# Mutating a minibinder against a DUF1016 protein

The target was a DUF1016 N-terminal domain-containing protein from Bacteroidales.

Target sequence: MTDITQIQKPEYDAILRQAVAVIDRTRAMVATTICSAIGTAHWKIGKLLHDRKVESKHGSGVINRLSYDLTHRYPQMGVSPRNLWDMKKFYERFCDSEPKLRQTVAVFPWGHILTLMRKFGKDDNAILYYAQEIKKVVADEVEAFGKELPTSF

Starting binder: MSEIEELQKEVQEMAEEALDILVEFHDNGEKPSPEEVRKIVKKTVILEIKLNILQFYALFGVFLNS

Here is the predicted structure of the unmutated complex.
């Protein structure tokens, strides 16, 4: 009743529903893009560390120095020495995998792919099976996220 | 350790707990249905999506709530 007094309620409700739908889809698209970009960054950094033969022994000087320099430039990127080492292991584990598996994991939620890798080892079939279902959940929940703002962690 | 890395660690620990359930099925030669897999991982996936959104805000200097 506090809106434009000359608009009928059914017409206003239709306008509101359509505006909400546009905003919800926009939020879902942004969330999808963000998750994909962050997942891709882990793969690309891992590839860089692999291709340049960066090796870590007891928290190697190269990885530690890289972590220090990156953290100063991007304080909240999550580039600890452990994370950088894990990115290298992630890339090395999957870089020669079948295209379907490699494409599935290359944009994957970081904590989940690390866990799949640790728990299932070399079992590509098991990893692919579970990763495909996790990817479906990501797609569903990103869409649902567009409709509902997170209220807590 | 940054606030983001603390959250990453928490998400990873929760993912490990969820995936341990799947590992138990696998070790027993069992295969949970696709729906059962999705139910087991749903909560931890939601948390990691939220973490990714927070990382995005942090990359552009948006203040994280503490």
């Amino acid at each position: 009743m506090t809106d434009i007094t000359q608009i009928q309620k059914p017409e206003y409700d239709a306008i509101l529903r359509q505006a909400v739908a546009v905003i919800d889809r926009t939020r879902a698209m942004v969330a999808t893009t963000i998750c994909s970009a962050i997942g891709t960054a882990h793969w690309k950094i891992g590839k860089l560390l692999h291709d340049r033969k960066v090796e870590s022994k007891h928290g190697s000087g190269v990885i530690n120095r890289l972590s220090y320099d990156l953290t100063h430039r991007y304080p909240q990127m999550g580039v600890s020495p452990r994370n950088l080492w894990d990115m290298k292991k992630f890339y090395e584990r999957f870089c020669d995998s079948e295209p379907k598996l490699r494409q599935t994991v290359a944009v994957f939620p970081w904590g989940h792919i690390l866990t799949l890798m640790r728990k299932f080892g070399k079992d590509d079939n098991a990893i692919l099976y579970y990763a495909q279902e996790i990817k479906k959940v990501v797609a569903d929940e990103v869409e649902a996220f567009g409709k509902e703002l997170p209220t807590s962690f | 350790m940054s606030e983001i890395e603390e959250l990453q660690k928490e998400v990873q620990e929760m993912a490990e707990e969820a995936l341990d359930i799947l590992v138990e099925f696998h070790d027993n030669g069992e295969k949970p249905s696709p729906e059962e897999v999705r139910k087991i991982v749903k909560k931890t996936v939601i948390l990691e999506i939220k973490l990714n959104i927070l990382q995005f805000y942090a990359l552009f200097g948006v203040f994280l709530n503490s």

Every structure and outcome described here came from computational prediction, and none was measured in a laboratory.

## 1. E48->K + K50->Y

Computed binding went down relative to the starting design, which remained the incumbent. In the binder's second helix, E48 had hydrogen-bonded to the backbone of target W110, G111 and H112, and to the H112 side chain. Lysine still touched target P109 and H112 but made none of these bonds. A target helix begins here, and such sites generally disfavor positive charge, which may have contributed. Binder position 50 also exchanged target P150 for F145, so neither mutation could be blamed alone.

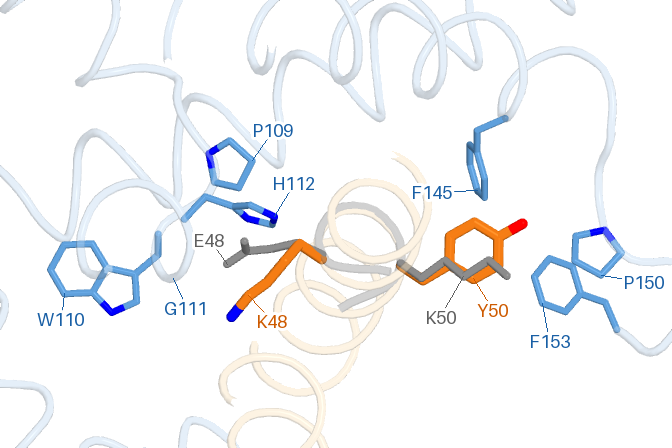
E48->K + K50->Y, with old side chains in gray, new ones in orange and target residues, including W110, H112, F145 and P150, in blue. In every panel, a dashed line is a polar contact in that particular model; the discussion ignores those that don't recur across predictions.

## 2. L19->Q + K50->Q

This pair was predicted to be damaging. L19, in the binder's first helix, had rested against target T115 and L116. Glutamine kept those contacts and added hydrogen bonds to target H112, T115 and L116, while binder Q50 moved from target P150 to F145. The new bonds may not have repaid the cost of taking an amide out of water, although the two mutations were not separated.

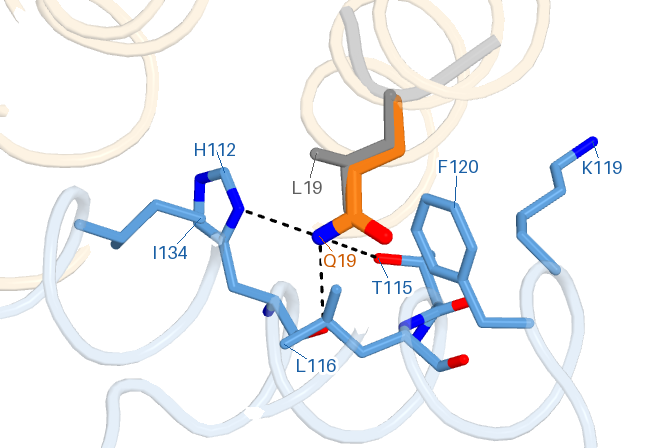
L19->Q beside target H112, T115 and L116.

## 3. E48->Y

Computed binding stayed about level, and the incumbent was kept. Tyrosine lay against target P109 and gave up all the glutamate's hydrogen bonds. Elsewhere, binder R38 switched its salt bridge from target E133 to D140. The bonds at position 48 thus appeared replaceable, perhaps because a broad aromatic ring against proline offered some compensation.

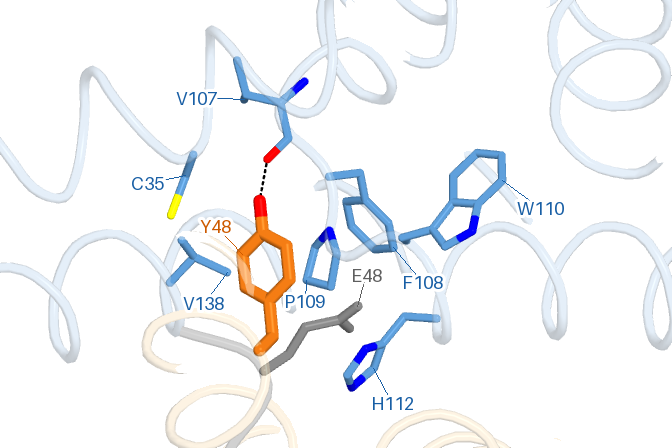
E48->Y near target P109, W110 and H112.

## 4. V45->T + L64->F

Together these mutations lowered computed binding. V45, in the binder's second helix, had fitted among target H112, V137 and V138. Threonine still met both valines and formed a hydrogen bond to the histidine. Binder position 64, in the terminal loop, had no consistent contact before or after. The likelier cause was therefore a hydroxyl replacing a methyl group in a largely nonpolar site.

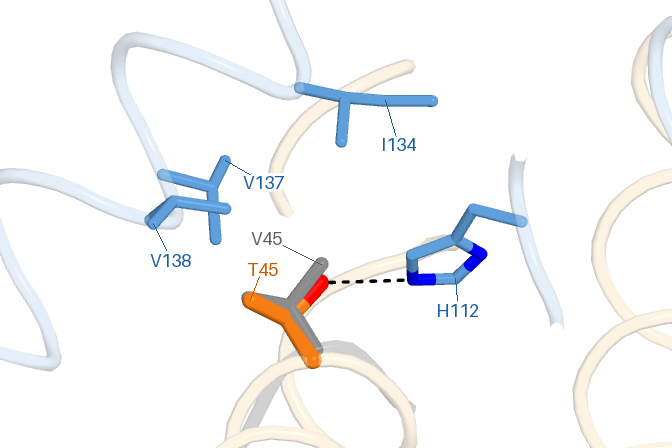
V45->T among target H112, I134, V137 and V138.

## 5. I4->Y + D20->E

The combination was predicted to be tolerated, but it did not displace the incumbent. Near the start of the binder's first helix, I4 had touched target Q76, whereas tyrosine found no lasting partner. Further along, binder E20 preserved the aspartate's salt bridge to target K119, suggesting that this flexible lysine could accommodate an acid of either length.

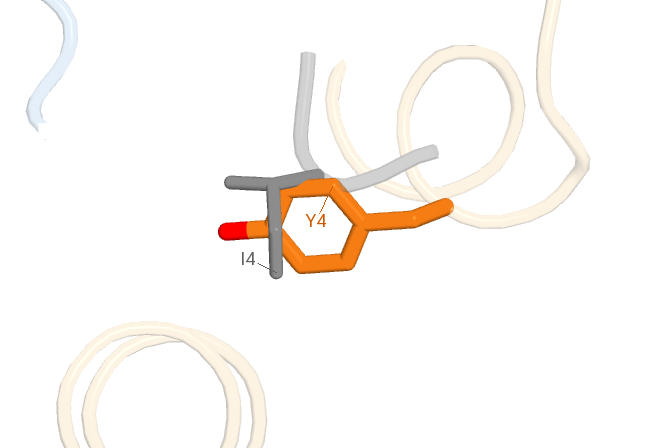
I4->Y, with the old binder superimposed on the new pose and no target residue near enough to draw.

## 6. F63->P

Computed binding went up, and this design became the incumbent. Position 63 lay in the binder's terminal loop, where neither phenylalanine nor proline engaged the target consistently. A backbone hydrogen bond appeared between binder E3 and target Q76. Proline restricts backbone motion and may have changed how the tail settled, but the contacts offered no direct explanation.

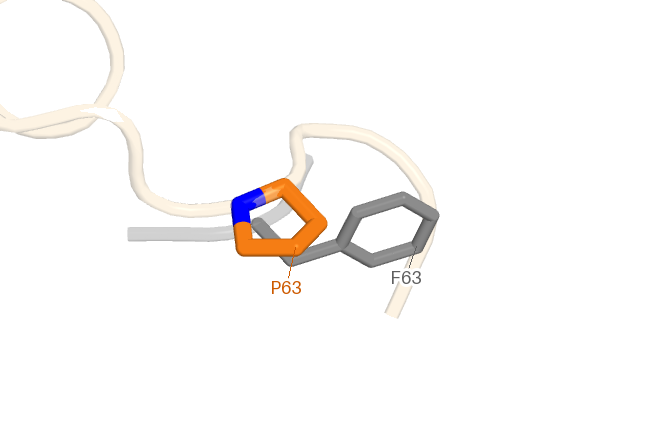
F63->P, with no target residue close enough to be shown.

## 7. L19->K + H26->K

Computed binding went down sharply against the new incumbent. Binder K19 retained contact with target T115 but lost L116, and it placed a positive charge close to target R118 and K119. Later in the same helix, binder K26 stayed against target F120 and gained a salt bridge to D123. Repulsion and lost nonpolar contact at position 19 plausibly outweighed that bridge, though either mutation could have contributed to the fall.

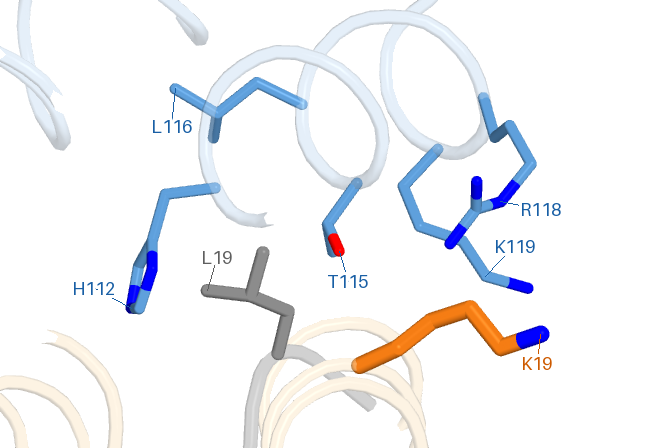
L19->K near target T115, L116, R118 and K119.

## 8. L19->V

This mutation was predicted to be damaging. Valine still touched target T115 and L116 and also met K119, while binder R38 traded its salt bridge with target E133 for one with D140. As a single mutation, it indicated that nonpolar character alone was insufficient at position 19. Leucine's longer reach may have filled the site better, and valine's branching near the backbone is less favorable in a helix.

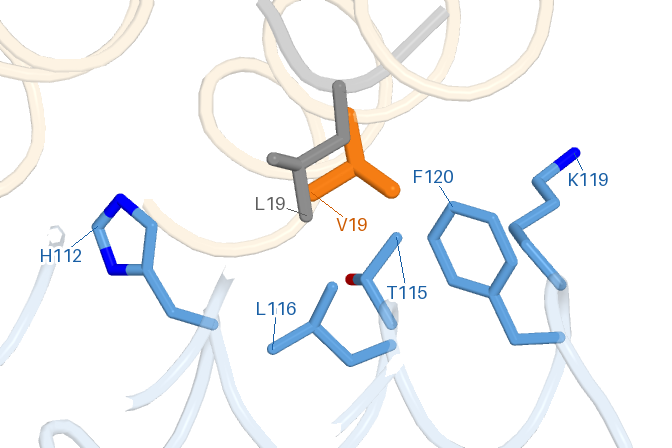
L19->V against target T115, L116 and K119.

## 9. Q12->E

With glutamate here, computed binding went down. In the incumbent, Q12 of the binder's first helix had lain against target G111 and L114. Glutamate left both and formed a salt bridge with target R118. The charge may have drawn the side chain away from a better resting place, with the new ion pair too weak to make up the difference.

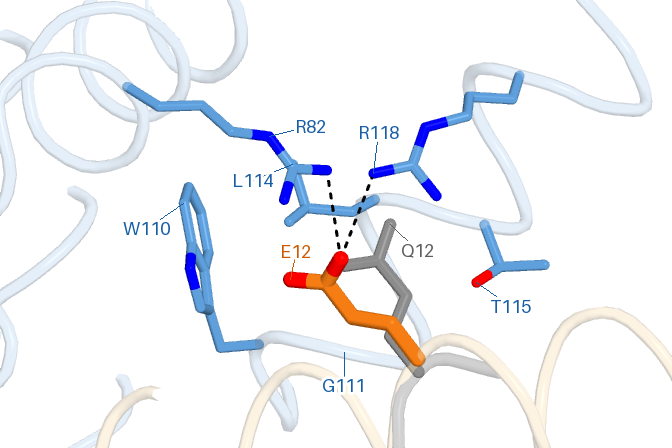
Q12->E near target G111, L114 and R118.

## 10. N52->R

Arginine was predicted to be severely damaging. N52, in the binder's second helix, had sat against target C35 and I38, and arginine met the same partners. Elsewhere, binder Q12 lost target L114, and binder R38 shifted from target E133 to D140. These changes did not readily explain so large a drop, but a long, charged side chain may have been hard to accommodate against this nonpolar patch.

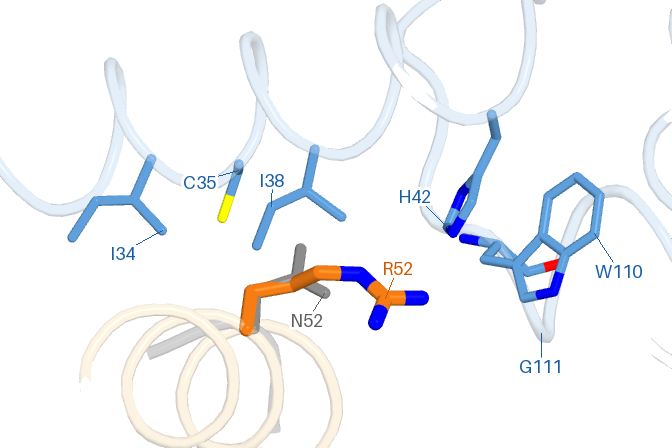
N52->R beside target I34, C35 and I38.

## 11. N52->L + L54->Y

Computed binding was essentially unchanged, so the incumbent stood. In the binder's second helix, L52 kept the asparagine's contacts with target C35 and I38, and Y54 kept the leucine's contact with target F153. Unless opposing effects cancelled, position 52 seemed to accept an uncharged side chain of moderate size, whether polar or not, and position 54 had room for a ring.

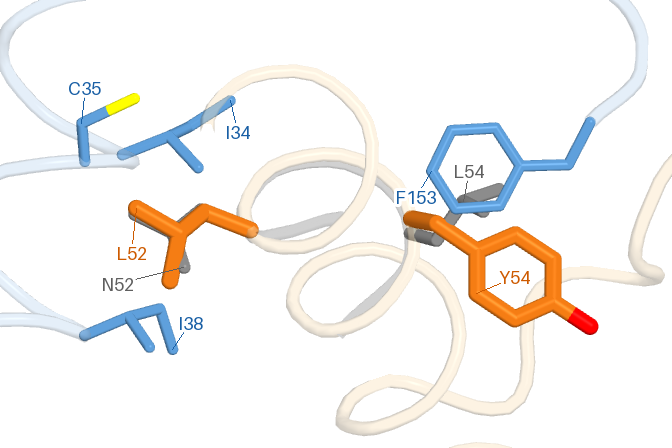
N52->L + L54->Y with target I34, C35, I38 and F153.

## 12. P32->I + L51->Y

Computed binding fell steeply. P32, in the loop joining the binder's helices, had nestled against target Y130 and made a backbone hydrogen bond to Y129. Isoleucine kept neither interaction, and binder V37 also lost target Y130. In the second helix, binder position 51 merely went from grazing target F153 to grazing W110. Proline may have held the loop in a shape suited to the two target tyrosines, although its role was not isolated.

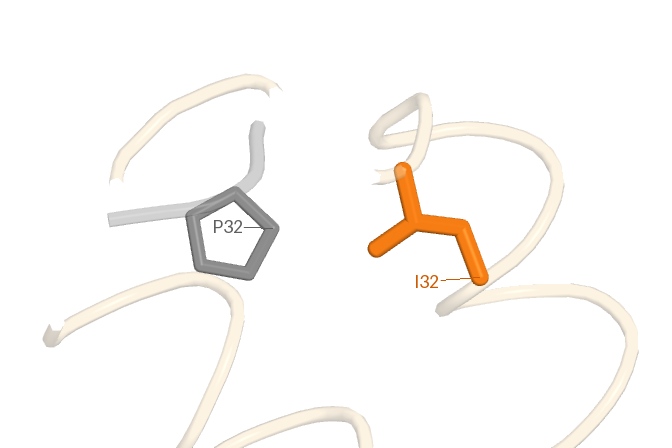
P32->I, with the old binder overlaid on the new pose and no target residue within drawing range.

## 13. K42->R + K50->R

The pair was predicted to be advantageous and joined F63->P in a new incumbent. Both mutations lay in the binder's second helix. K42 had simply touched target E141, whereas arginine added a salt bridge to it and reached target V137. Binder K50, which by then lay against target F145 and F153, gave way to an arginine paired with target E148. Arginine's reach and broad charged group probably suited these acids, but the gain could not be assigned to either position.

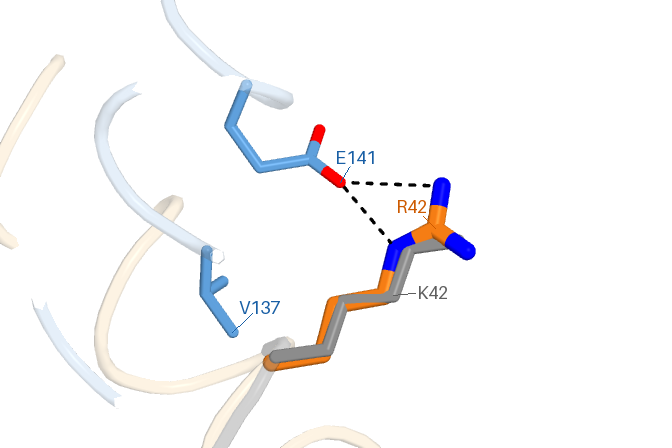
K42->R beside target V137 and E141.

## 14. D20->N + A58->S

Computed binding went down with these mutations. Binder N20 made a hydrogen bond to target K119 where aspartate had made a salt bridge. Late in the binder's second helix, S58 touched target Q76 as alanine had. Since glutamate had been tolerated at position 20, loss of the negative charge was a reasonable explanation, though serine's weaker preference for helices could also have mattered.

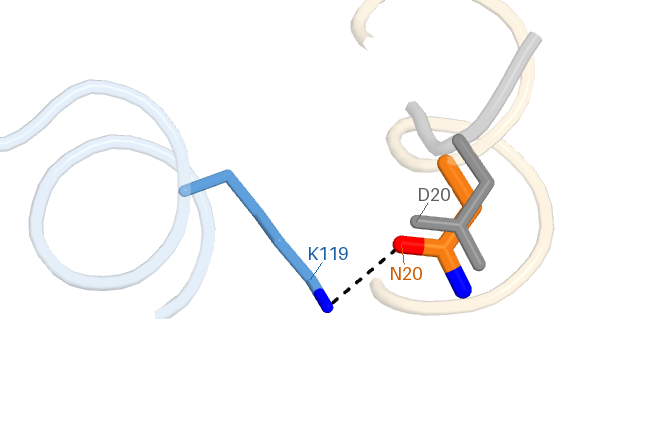
D20->N next to target K119.

## 15. E5->K + R38->Y

These mutations were predicted to be damaging. E5, early in the binder's first helix, had touched target G78 and hydrogen-bonded to S80, while lysine held no regular contact. In the second helix, binder Y38 lost the arginine's salt bridge to target E133 but stayed on V137, met D140 and hydrogen-bonded to E141. It also removed a positive charge near target K136. Losses at either binder position might have outweighed those apparent benefits.

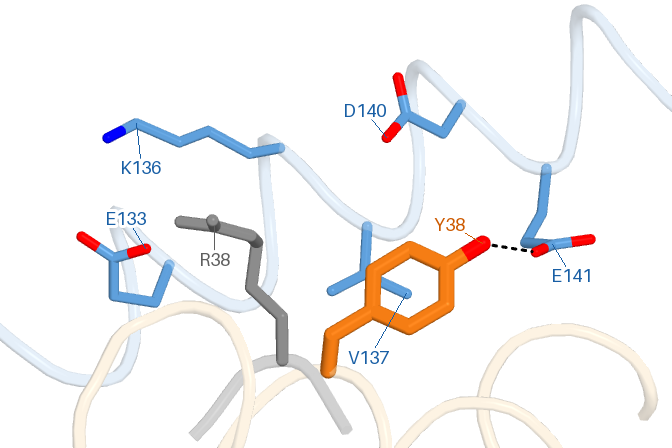
R38->Y among target E133, K136, V137, D140 and E141.

## 16. A15->V + L59->M

Computed binding rose, and both mutations were carried into the incumbent. In the binder's first helix, A15 had touched only target H112; valine also reached T115. Nearby, binder Q12 gained hydrogen bonds to target T115 and the G111 backbone. In the second helix, binder M59 kept the leucine's contact with target M77. Better filling of the space at position 15 was a plausible cause, but methionine's share remained unknown.

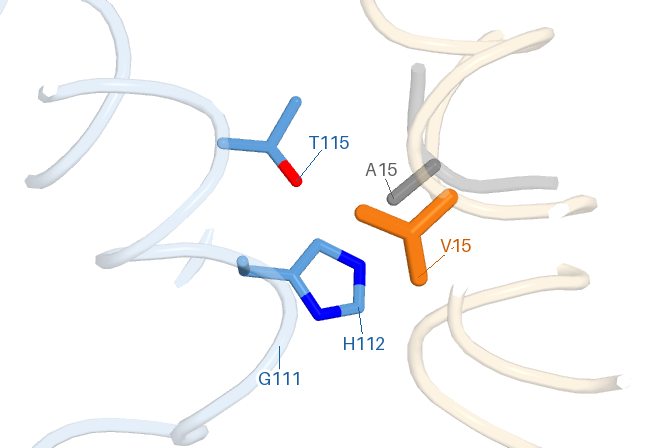
A15->V beside target G111, H112 and T115.

## 17. E48->I

Computed binding went down, and the incumbent was retained. Isoleucine stayed against target P109 and H112 but could not reproduce the glutamate's hydrogen bonds to target W110, G111 and H112. Binder V45 also lost contact with that histidine. Tyrosine had shed the same bonds without an evident penalty in an earlier background, so isoleucine perhaps lacked some compensation that the ring supplied.

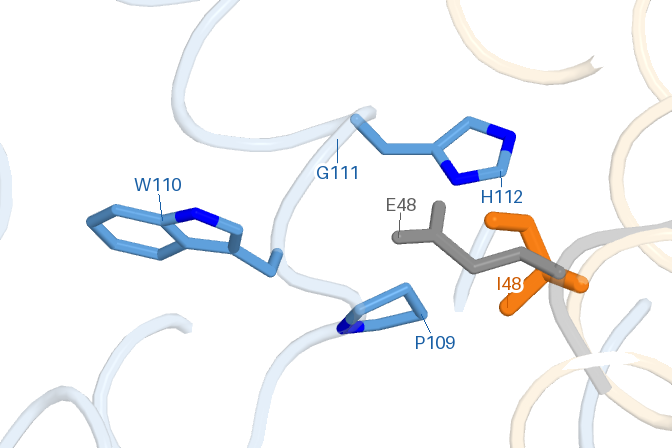
E48->I near target P109, W110, G111 and H112.

## The best design and what the target favored

The best design was design 16, carrying A15->V + K42->R + K50->R + L59->M + F63->P. Its computed binding was far above that of the starting binder, and its interface was predicted with confidence.

Final binder: MSEIEELQKEVQEMVEEALDILVEFHDNGEKPSPEEVRKIVRKTVILEIRLNILQFYAMFGVPLNS

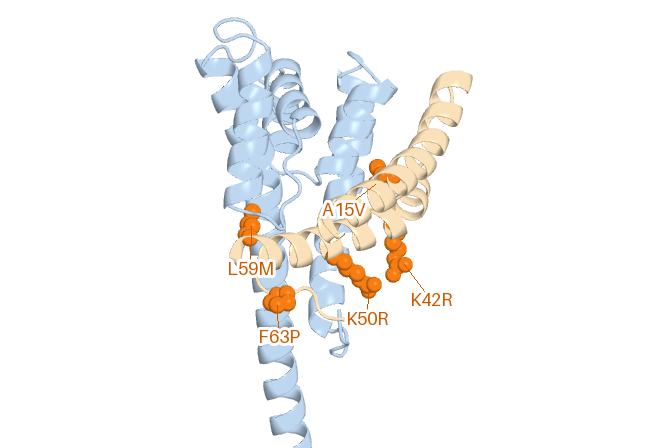
The whole final complex, with the target in pale blue, the binder in pale orange and side chains that differ from the start as orange spheres.

The predictions favored two helices presenting a largely nonpolar face. On the binder's first helix, leucine was the best residue tried at position 19, against target T115 and L116, and valine at 15 was part of an advantageous pair. On the second, binder V45 met target H112, V137 and V138, flanked by the untested binder residues V41 and I49. Binder position 52 accepted asparagine or leucine. Proline appeared preferable at 32 in the connecting loop, beside target Y129 and Y130, and helped at 63 in the tail for reasons the contacts left unclear.

Around that face, the predictions favored complementary charge: an acid at binder position 20 for target K119, and arginines at 42 and 50, tested together, for target E141 and E148. Glutamine was preferred to glutamate at binder position 12. At 48, glutamate suited the start of the target helix, with tyrosine the only alternative that kept pace.

The mutations to avoid, as predicted individually, were valine at binder position 19, glutamate at 12, isoleucine at 48 and especially arginine at 52. Paired mutations argued less directly against polar or positive residues at 19, threonine at 45, lysine at 48, a neutral residue at 20, loss of P32, and replacing E5 and R38 together. An added hydrogen bond or salt bridge was not enough to raise computed binding when the rest of the side chain fitted its surroundings poorly.